The target was a transcription factor MYC/MYB N-terminal domain-containing protein from Polarella glacialis, or possibly one domain of it. Its site comprised a short strand and nearby loops and helices, approached by an antibody Fv.

Target: MAQADVEQACKESGACYAVYWGFDEAAKVLKPMAHFNPAERIAAVKAKTGKDDLFTTESYKFTMKPGEGSVGRTYASGEPSFFQDVDALPQDSFLRKDIAKQFGIVSIAMKPFGKGVLEVGSAVKWDVCDWASSQC

Starting Fv: VH: EVKLVESGGGLVQPGGSLKLSCATSGFTFSRNSMYWVRQNSEKRLEWVAFIRVDGSEKFYADIVKGRFTISRDNAKNTLYLQMSRLKSEDTAMYYCTRFNPELIYYDDKLTRRGDWGQGTLVTVSA VL: DIQMTQTTSSLSASLGDRVTISCRASQDVYGILNWYQQKPDGTVKLLIFYAKYLQSGVPSRFSGSGSGTDYSLTISNLEQEDIATYFCQQFTGSSSTFGGGTKLEIL

Numbering is sequential along each chain, and residues without a VH or VL label belong to the target. Initially, CDR-H3 ran along the Ser81–Phe83 strand, VH Ser33 and VH Arg52 held Glu79, and VL covered the Arg73–Ser77 helix. All structures and outcomes were computed, and nothing was measured experimentally.

## Variant 1

VH serine 33 to tyrosine reduced predicted binding. The ring lay against Pro80 and Ser133, replacing a hydrogen bond to Glu79. The Fv shifted and VH Arg52 lost Gly78 and Glu79, suggesting that tyrosine was too bulky here.

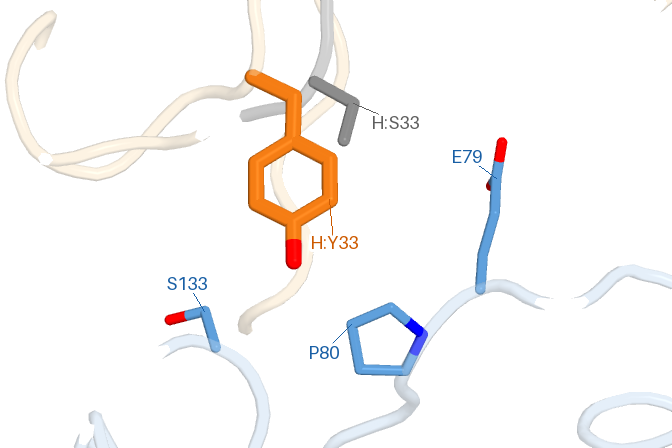
VH serine 33 to tyrosine near Glu79, Pro80 and Ser133, with the old side chain gray, the new one orange and target residues blue. In every panel, a dashed line is a polar contact in that particular model; the text goes by what most predictions agree on, which may be fewer bonds.

## Variant 2

VH tyrosine 105 to leucine left predicted binding essentially unchanged. Contact moved from Phe82 to Asp85, apparently an even trade, and the substitution was not kept.

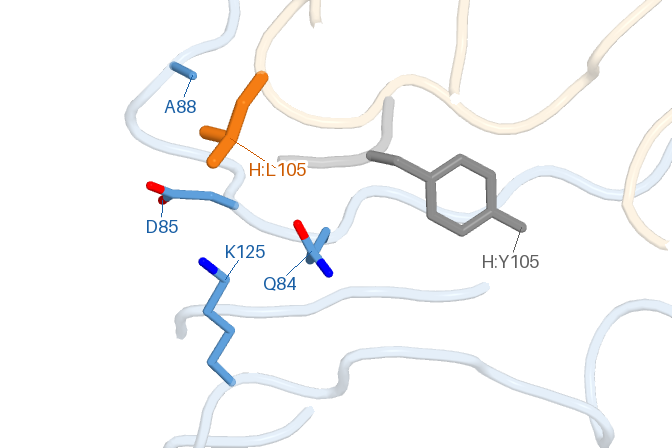
VH tyrosine 105 to leucine near Gln84, Asp85 and Ala88.

## Variant 3

VH isoleucine 104 to glutamine, VL phenylalanine 91 to lysine and VL glycine 93 to alanine together improved predicted binding. Where phenylalanine had only grazed Ser77, VL Lys91 hydrogen-bonded to its backbone and formed a salt bridge with Glu79. That charge pairing plausibly helped, although it was not isolated. VH Gln104 preserved the backbone bonds to Phe82 and Gln84, while VL Ala93 lost one to Ala76. This became the parent sequence.

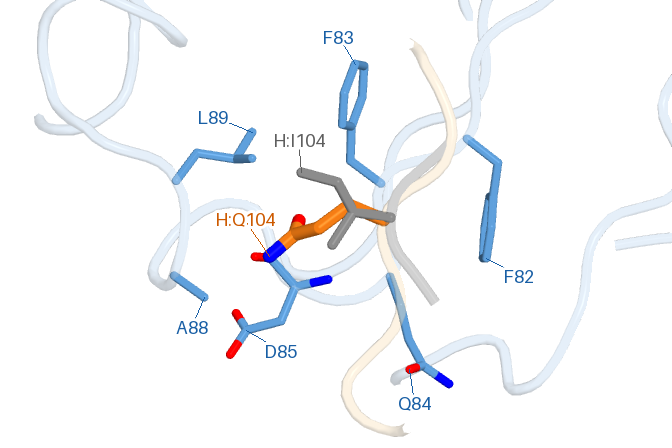
VH isoleucine 104 to glutamine beside Phe82, Phe83 and Gln84.

## Variant 4

With VH glutamate 102 to lysine, VH leucine 103 to proline and VH tyrosine 105 to phenylalanine, the modelled interaction got weaker. The Arg73 salt bridge and backbone pairing with Phe82 disappeared as the Fv moved, leaving VH Phe105 against Pro90. Charge reversal near Arg73 may have contributed, as may proline, which pairs poorly with strands.

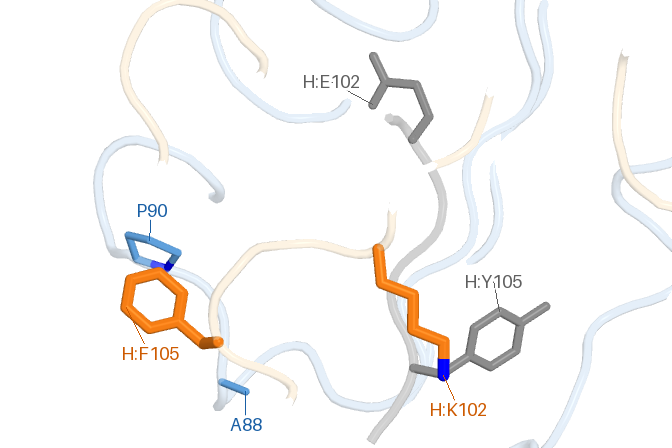
VH tyrosine 105 to phenylalanine and VH glutamate 102 to lysine, with Ala88 and Pro90.

## Variant 5

Combining VH serine 33 to alanine, VH tyrosine 35 to lysine and VL tyrosine 30 to leucine greatly reduced predicted binding. Both VH positions lost Glu79, alanine having no hydroxyl to offer, and CDR-H3 gave up contacts with Pro80 and Val128. VL Leu30 still rested on Pro66 and Ala76.

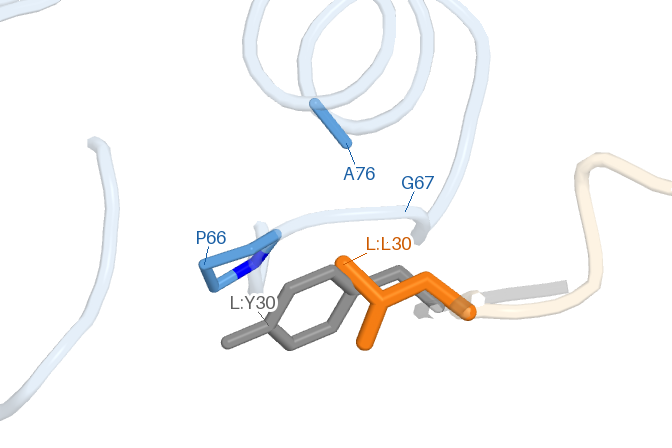
VL tyrosine 30 to leucine near Pro66, Gly67 and Ala76.

## Variant 6

A variant with VH glutamate 102 to asparagine, VH tyrosine 105 to leucine, VH leucine 110 to phenylalanine and VH glycine 114 to tyrosine was predicted to bind far better. Previously idle positions joined the interface: VH Phe110 covered the nonpolar Leu89 and Pro90, and VH Tyr114 hydrogen-bonded to Glu79. In the shifted pose, VH Asn102 touched Phe82, VH Leu105 met Pro90, and VH Pro101 paired with the Phe82 backbone.

These gains apparently outweighed the lost salt bridges from VH Glu102 to Arg73 and VH Arg52 to Glu79, though no substitution could be credited alone. All four entered the parent sequence.

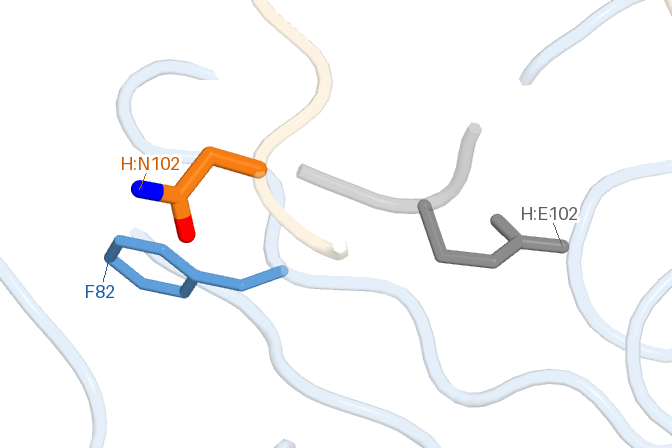
VH glutamate 102 to asparagine beside Phe82.

## Variant 7

VH arginine 52 to lysine made binding less likely, by the model. Arginine had reached Gln135 and Cys136, whereas lysine bonded to the Gly78 backbone. The Fv moved and VH Pro101 lost its pairing with Phe82. Since charge was conserved, arginine's reach and broad guanidinium group probably mattered.

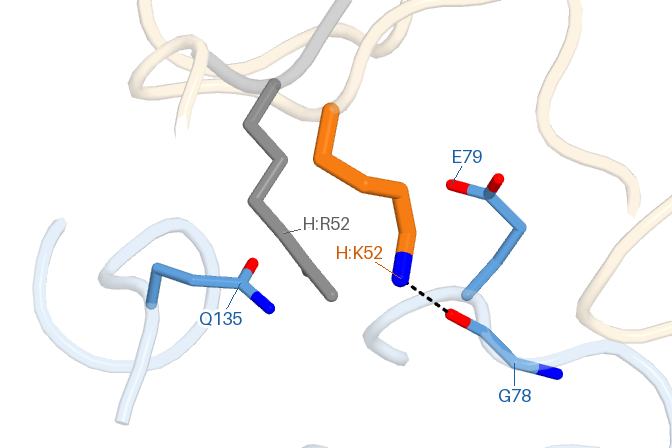
VH arginine 52 to lysine with Gly78, Glu79 and Gln135.

## Variant 8

VH arginine 113 to lysine, VL tyrosine 30 to arginine and VL tyrosine 53 to arginine sharply weakened the modelled interaction. VH Lys113 did not keep arginine's bonds to Glu79, Pro80 and Ser81. VL Arg53 lost the hydrogen bond to Asp92 and brought a potentially repulsive charge near Arg73. VL Arg30 retained Pro66 and Ala76.

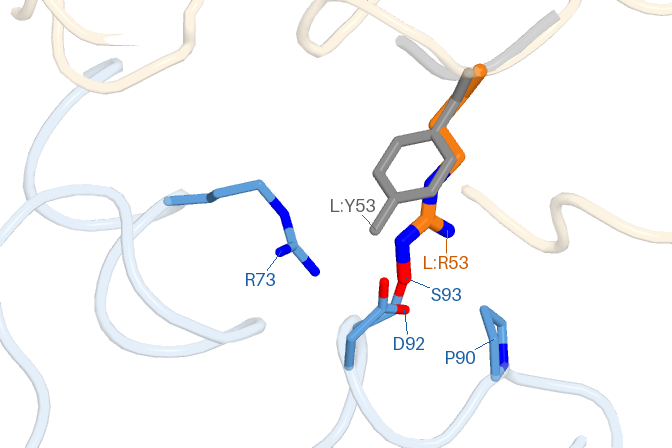
VL tyrosine 53 to arginine near Arg73, Asp92 and Ser93.

## Variant 9

VH tyrosine 106 to phenylalanine, VH phenylalanine 110 to histidine, VL tyrosine 53 to asparagine and VL lysine 91 to proline greatly reduced predicted binding. The Fv could not be placed reliably, so its new contacts were unknown. The replaced residues had engaged Leu89, Pro90, Asp92 and Glu79, among others.

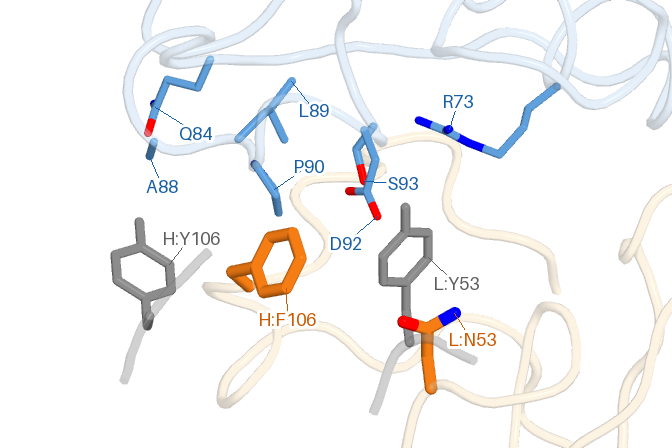
VL tyrosine 53 to asparagine and VH tyrosine 106 to phenylalanine, with Arg73, Gln84 and Asp92.

## Variant 10

With VH arginine 52 to tyrosine, VH asparagine 102 to histidine, VL tyrosine 50 to asparagine and VL lysine 52 to glutamine, the Fv was predicted to bind far worse. The original residues had contacted Gln135, Phe82, Arg73 and Asp92, respectively. No dependable structure emerged to explain the decline.

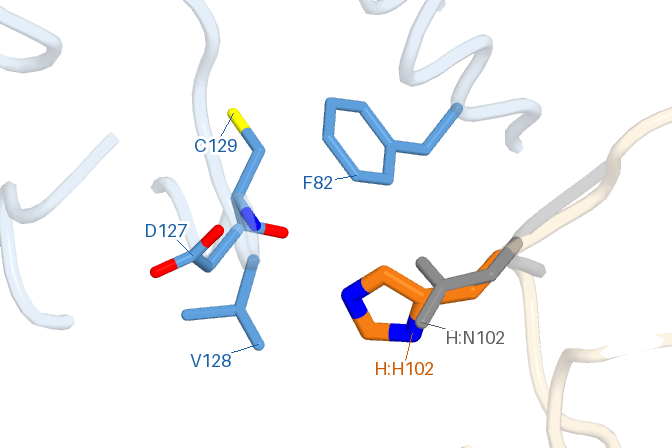
VH asparagine 102 to histidine near Phe82, Asp127 and Val128.

## Variant 11

VH leucine 103 to serine, VH tyrosine 114 to phenylalanine and VL tyrosine 30 to isoleucine made the modelled interaction much weaker. VH Ser103 lost the Phe83 packing and Phe82 backbone bond, VH Phe114 lacked the hydroxyl that had held Glu79, and VL Ile30 kept Pro66 but not Ala76. The Fv shifted, perhaps because its grip on the strand loosened.

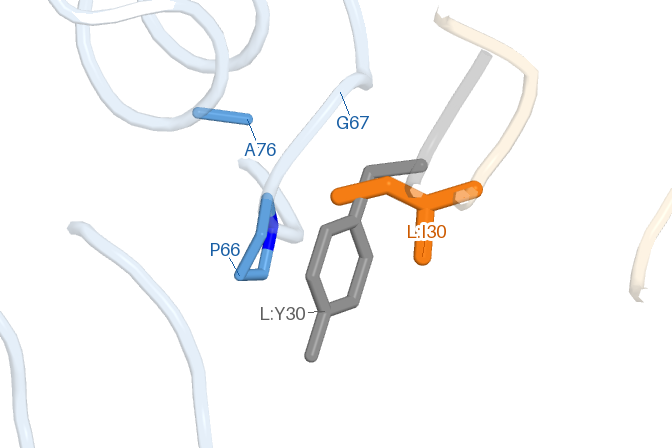
VL tyrosine 30 to isoleucine near Pro66, Gly67 and Ala76.

## Variant 12

VH tyrosine 106 to aspartate improved predicted binding. Tyrosine had only brushed Gln84 and aspartate made no lasting contact, so local contacts did not explain the gain. The effect may have been indirect: VH Val53 gained a backbone bond with Cys136, and VH Pro101 settled against Ser81 and Ala132. This became the parent sequence.

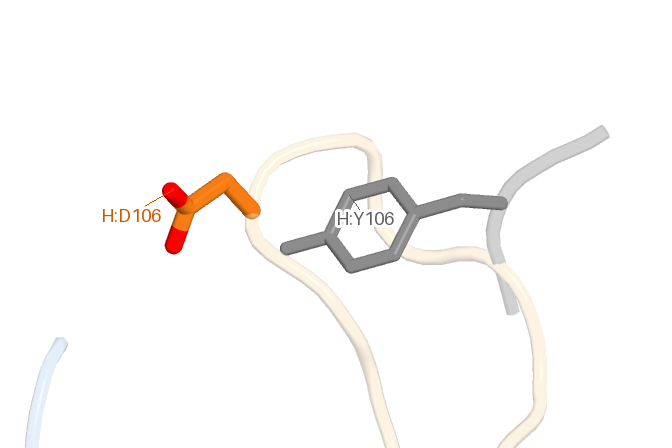
VH tyrosine 106 to aspartate, with no target residue near enough to show.

## Variant 13

VH phenylalanine 99 to methionine, VH leucine 103 to isoleucine and VH tyrosine 114 to phenylalanine left the Fv much less likely to bind, by the model. In an altered pose, VH Met99 lost the ring's contacts with Glu79, Pro80 and Cys136. VH Ile103 merely skimmed Phe82, where leucine had paired with the strand, and VH Phe114 released Glu79. Similar hydrophobicity apparently could not replace shape and hydrogen bonding.

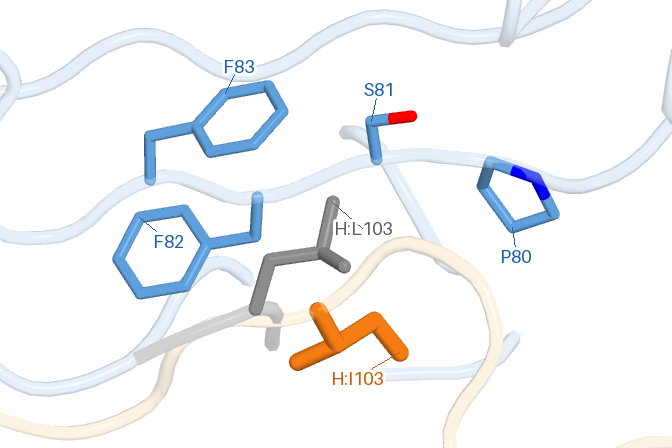
VH leucine 103 to isoleucine beside Ser81, Phe82 and Phe83.

## Variant 14

VH glutamine 104 to leucine alone greatly reduced predicted binding. Glutamine had lain against Phe83 and Leu89 while hydrogen-bonding to the backbone of Gln84 and Asp85. Leucine made only glancing contacts, suggesting that the polar amide anchored the loop in this pose.

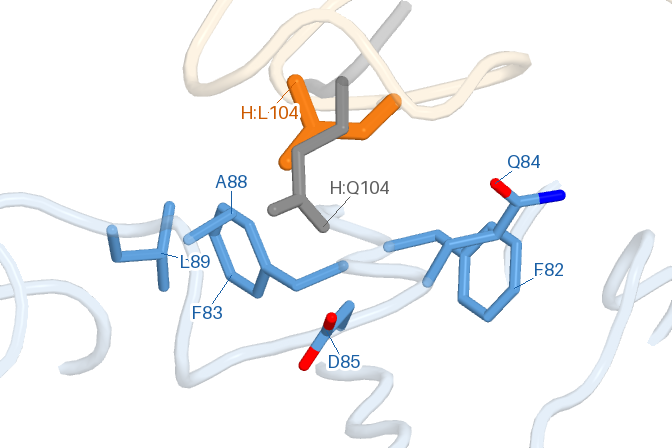
VH glutamine 104 to leucine with Phe83, Gln84, Asp85 and Leu89.

## Variant 15

After VH phenylalanine 50 to leucine, the modelled interaction got far weaker. Losing a faint contact with Cys136 hardly explained this. However, VH Ser33 and VH Arg52 also left Cys136, for Glu79 and Gly78 respectively, so the ring may have positioned its neighbours.

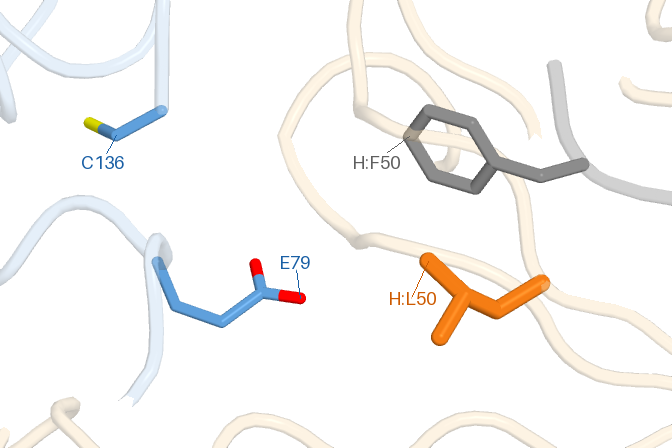
VH phenylalanine 50 to leucine with Glu79 and Cys136.

## Variant 16

VH arginine 31 to tryptophan, VH proline 101 to methionine and VH asparagine 102 to leucine sharply reduced predicted binding. VH Trp31 kept Val128 but could not form the Asp130 salt bridge. VH Met101 lost proline's snug fit between the strand and C-terminal helix, and VH Leu102 lost the hydrogen bond to Gln84. The pose changed, and any of these losses could have contributed.

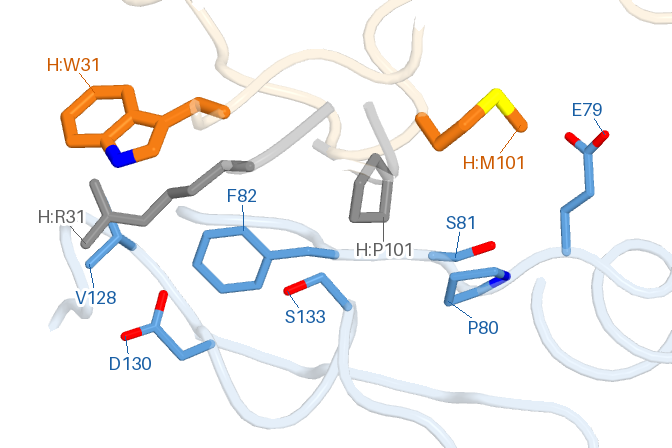
VH proline 101 to methionine and VH arginine 31 to tryptophan, with Phe82, Val128 and Asp130.

## Variant 17

VH valine 53 to histidine, VL tyrosine 53 to arginine and VL alanine 93 to leucine gave an Fv predicted to bind much worse. VH His53 bonded to the Ser133 backbone instead of Cys136, which VH Ser33 and VH Arg52 also released. VL Arg53 formed a salt bridge with Asp92 but sat near Arg73, possibly offsetting that gain. VL Leu93 preserved the backbone bonds to Ala76 and Ser77.

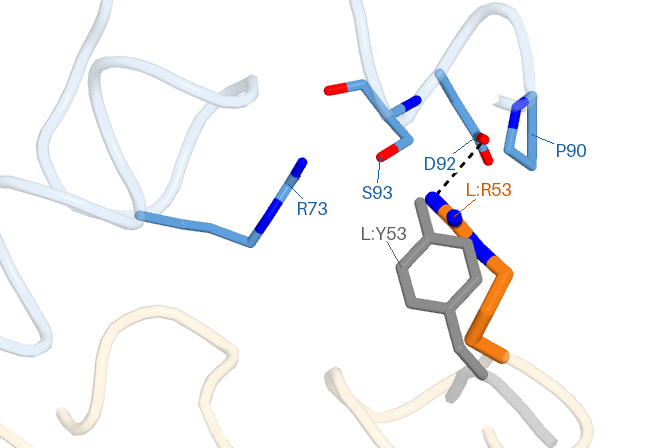
VL tyrosine 53 to arginine among Arg73, Pro90, Asp92 and Ser93.

## What the predictions favored

Variant 12 was the best design, predicted to bind far better than the start. It combined VH Asp106 with the substitutions of variants 3 and 6, and its interface was modelled with confidence.

Final Fv: VH: EVKLVESGGGLVQPGGSLKLSCATSGFTFSRNSMYWVRQNSEKRLEWVAFIRVDGSEKFYADIVKGRFTISRDNAKNTLYLQMSRLKSEDTAMYYCTRFNPNLQLDDDKFTRRYDWGQGTLVTVSA VL: DIQMTQTTSSLSASLGDRVTISCRASQDVYGILNWYQQKPDGTVKLLIFYAKYLQSGVPSRFSGSGSGTDYSLTISNLEQEDIATYFCQQKTASSSTFGGGTKLEIL

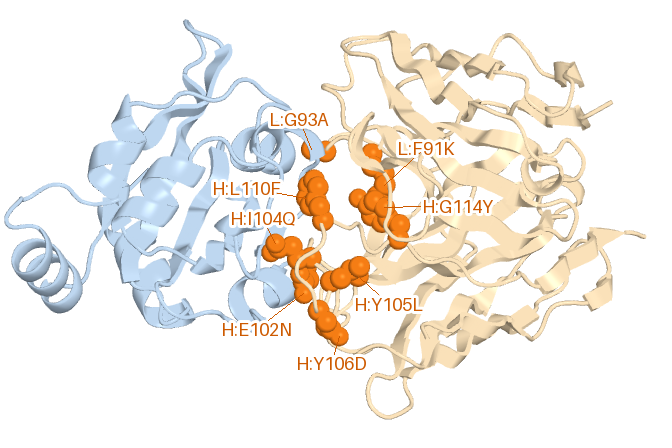
The final complex, with the target pale blue, the binder pale orange and side chains differing from the start as orange spheres.

The predictions favored a CDR-H3 fitted closely to the target strand, with compact VH Pro101 and nonpolar VH Leu103 pairing with the Phe82 backbone, and the amides of VH Asn102 and VH Gln104 bonding around Gln84. Aromatic VH Phe99 and VH Phe110 covered Pro80 and the Leu89–Pro90 patch. Acidic residues drew positive or hydrogen-bonding partners: VL Lys91, VH Arg112 and VH Tyr114 for Glu79, VH Arg31 for Asp130, and VL Lys52 and VL Tyr53 for Asp92. VH Arg52 and VH Val53 held the C-terminal end, perhaps supported by VH Phe50.

Single substitutions argued against tyrosine at VH 33, lysine at VH 52 and leucine at VH 50 or VH 104. Less directly, combined variants argued against arginine at VL 53 near Arg73, removing the VH Tyr114 hydroxyl, and disturbing the backbone pairing with Phe82.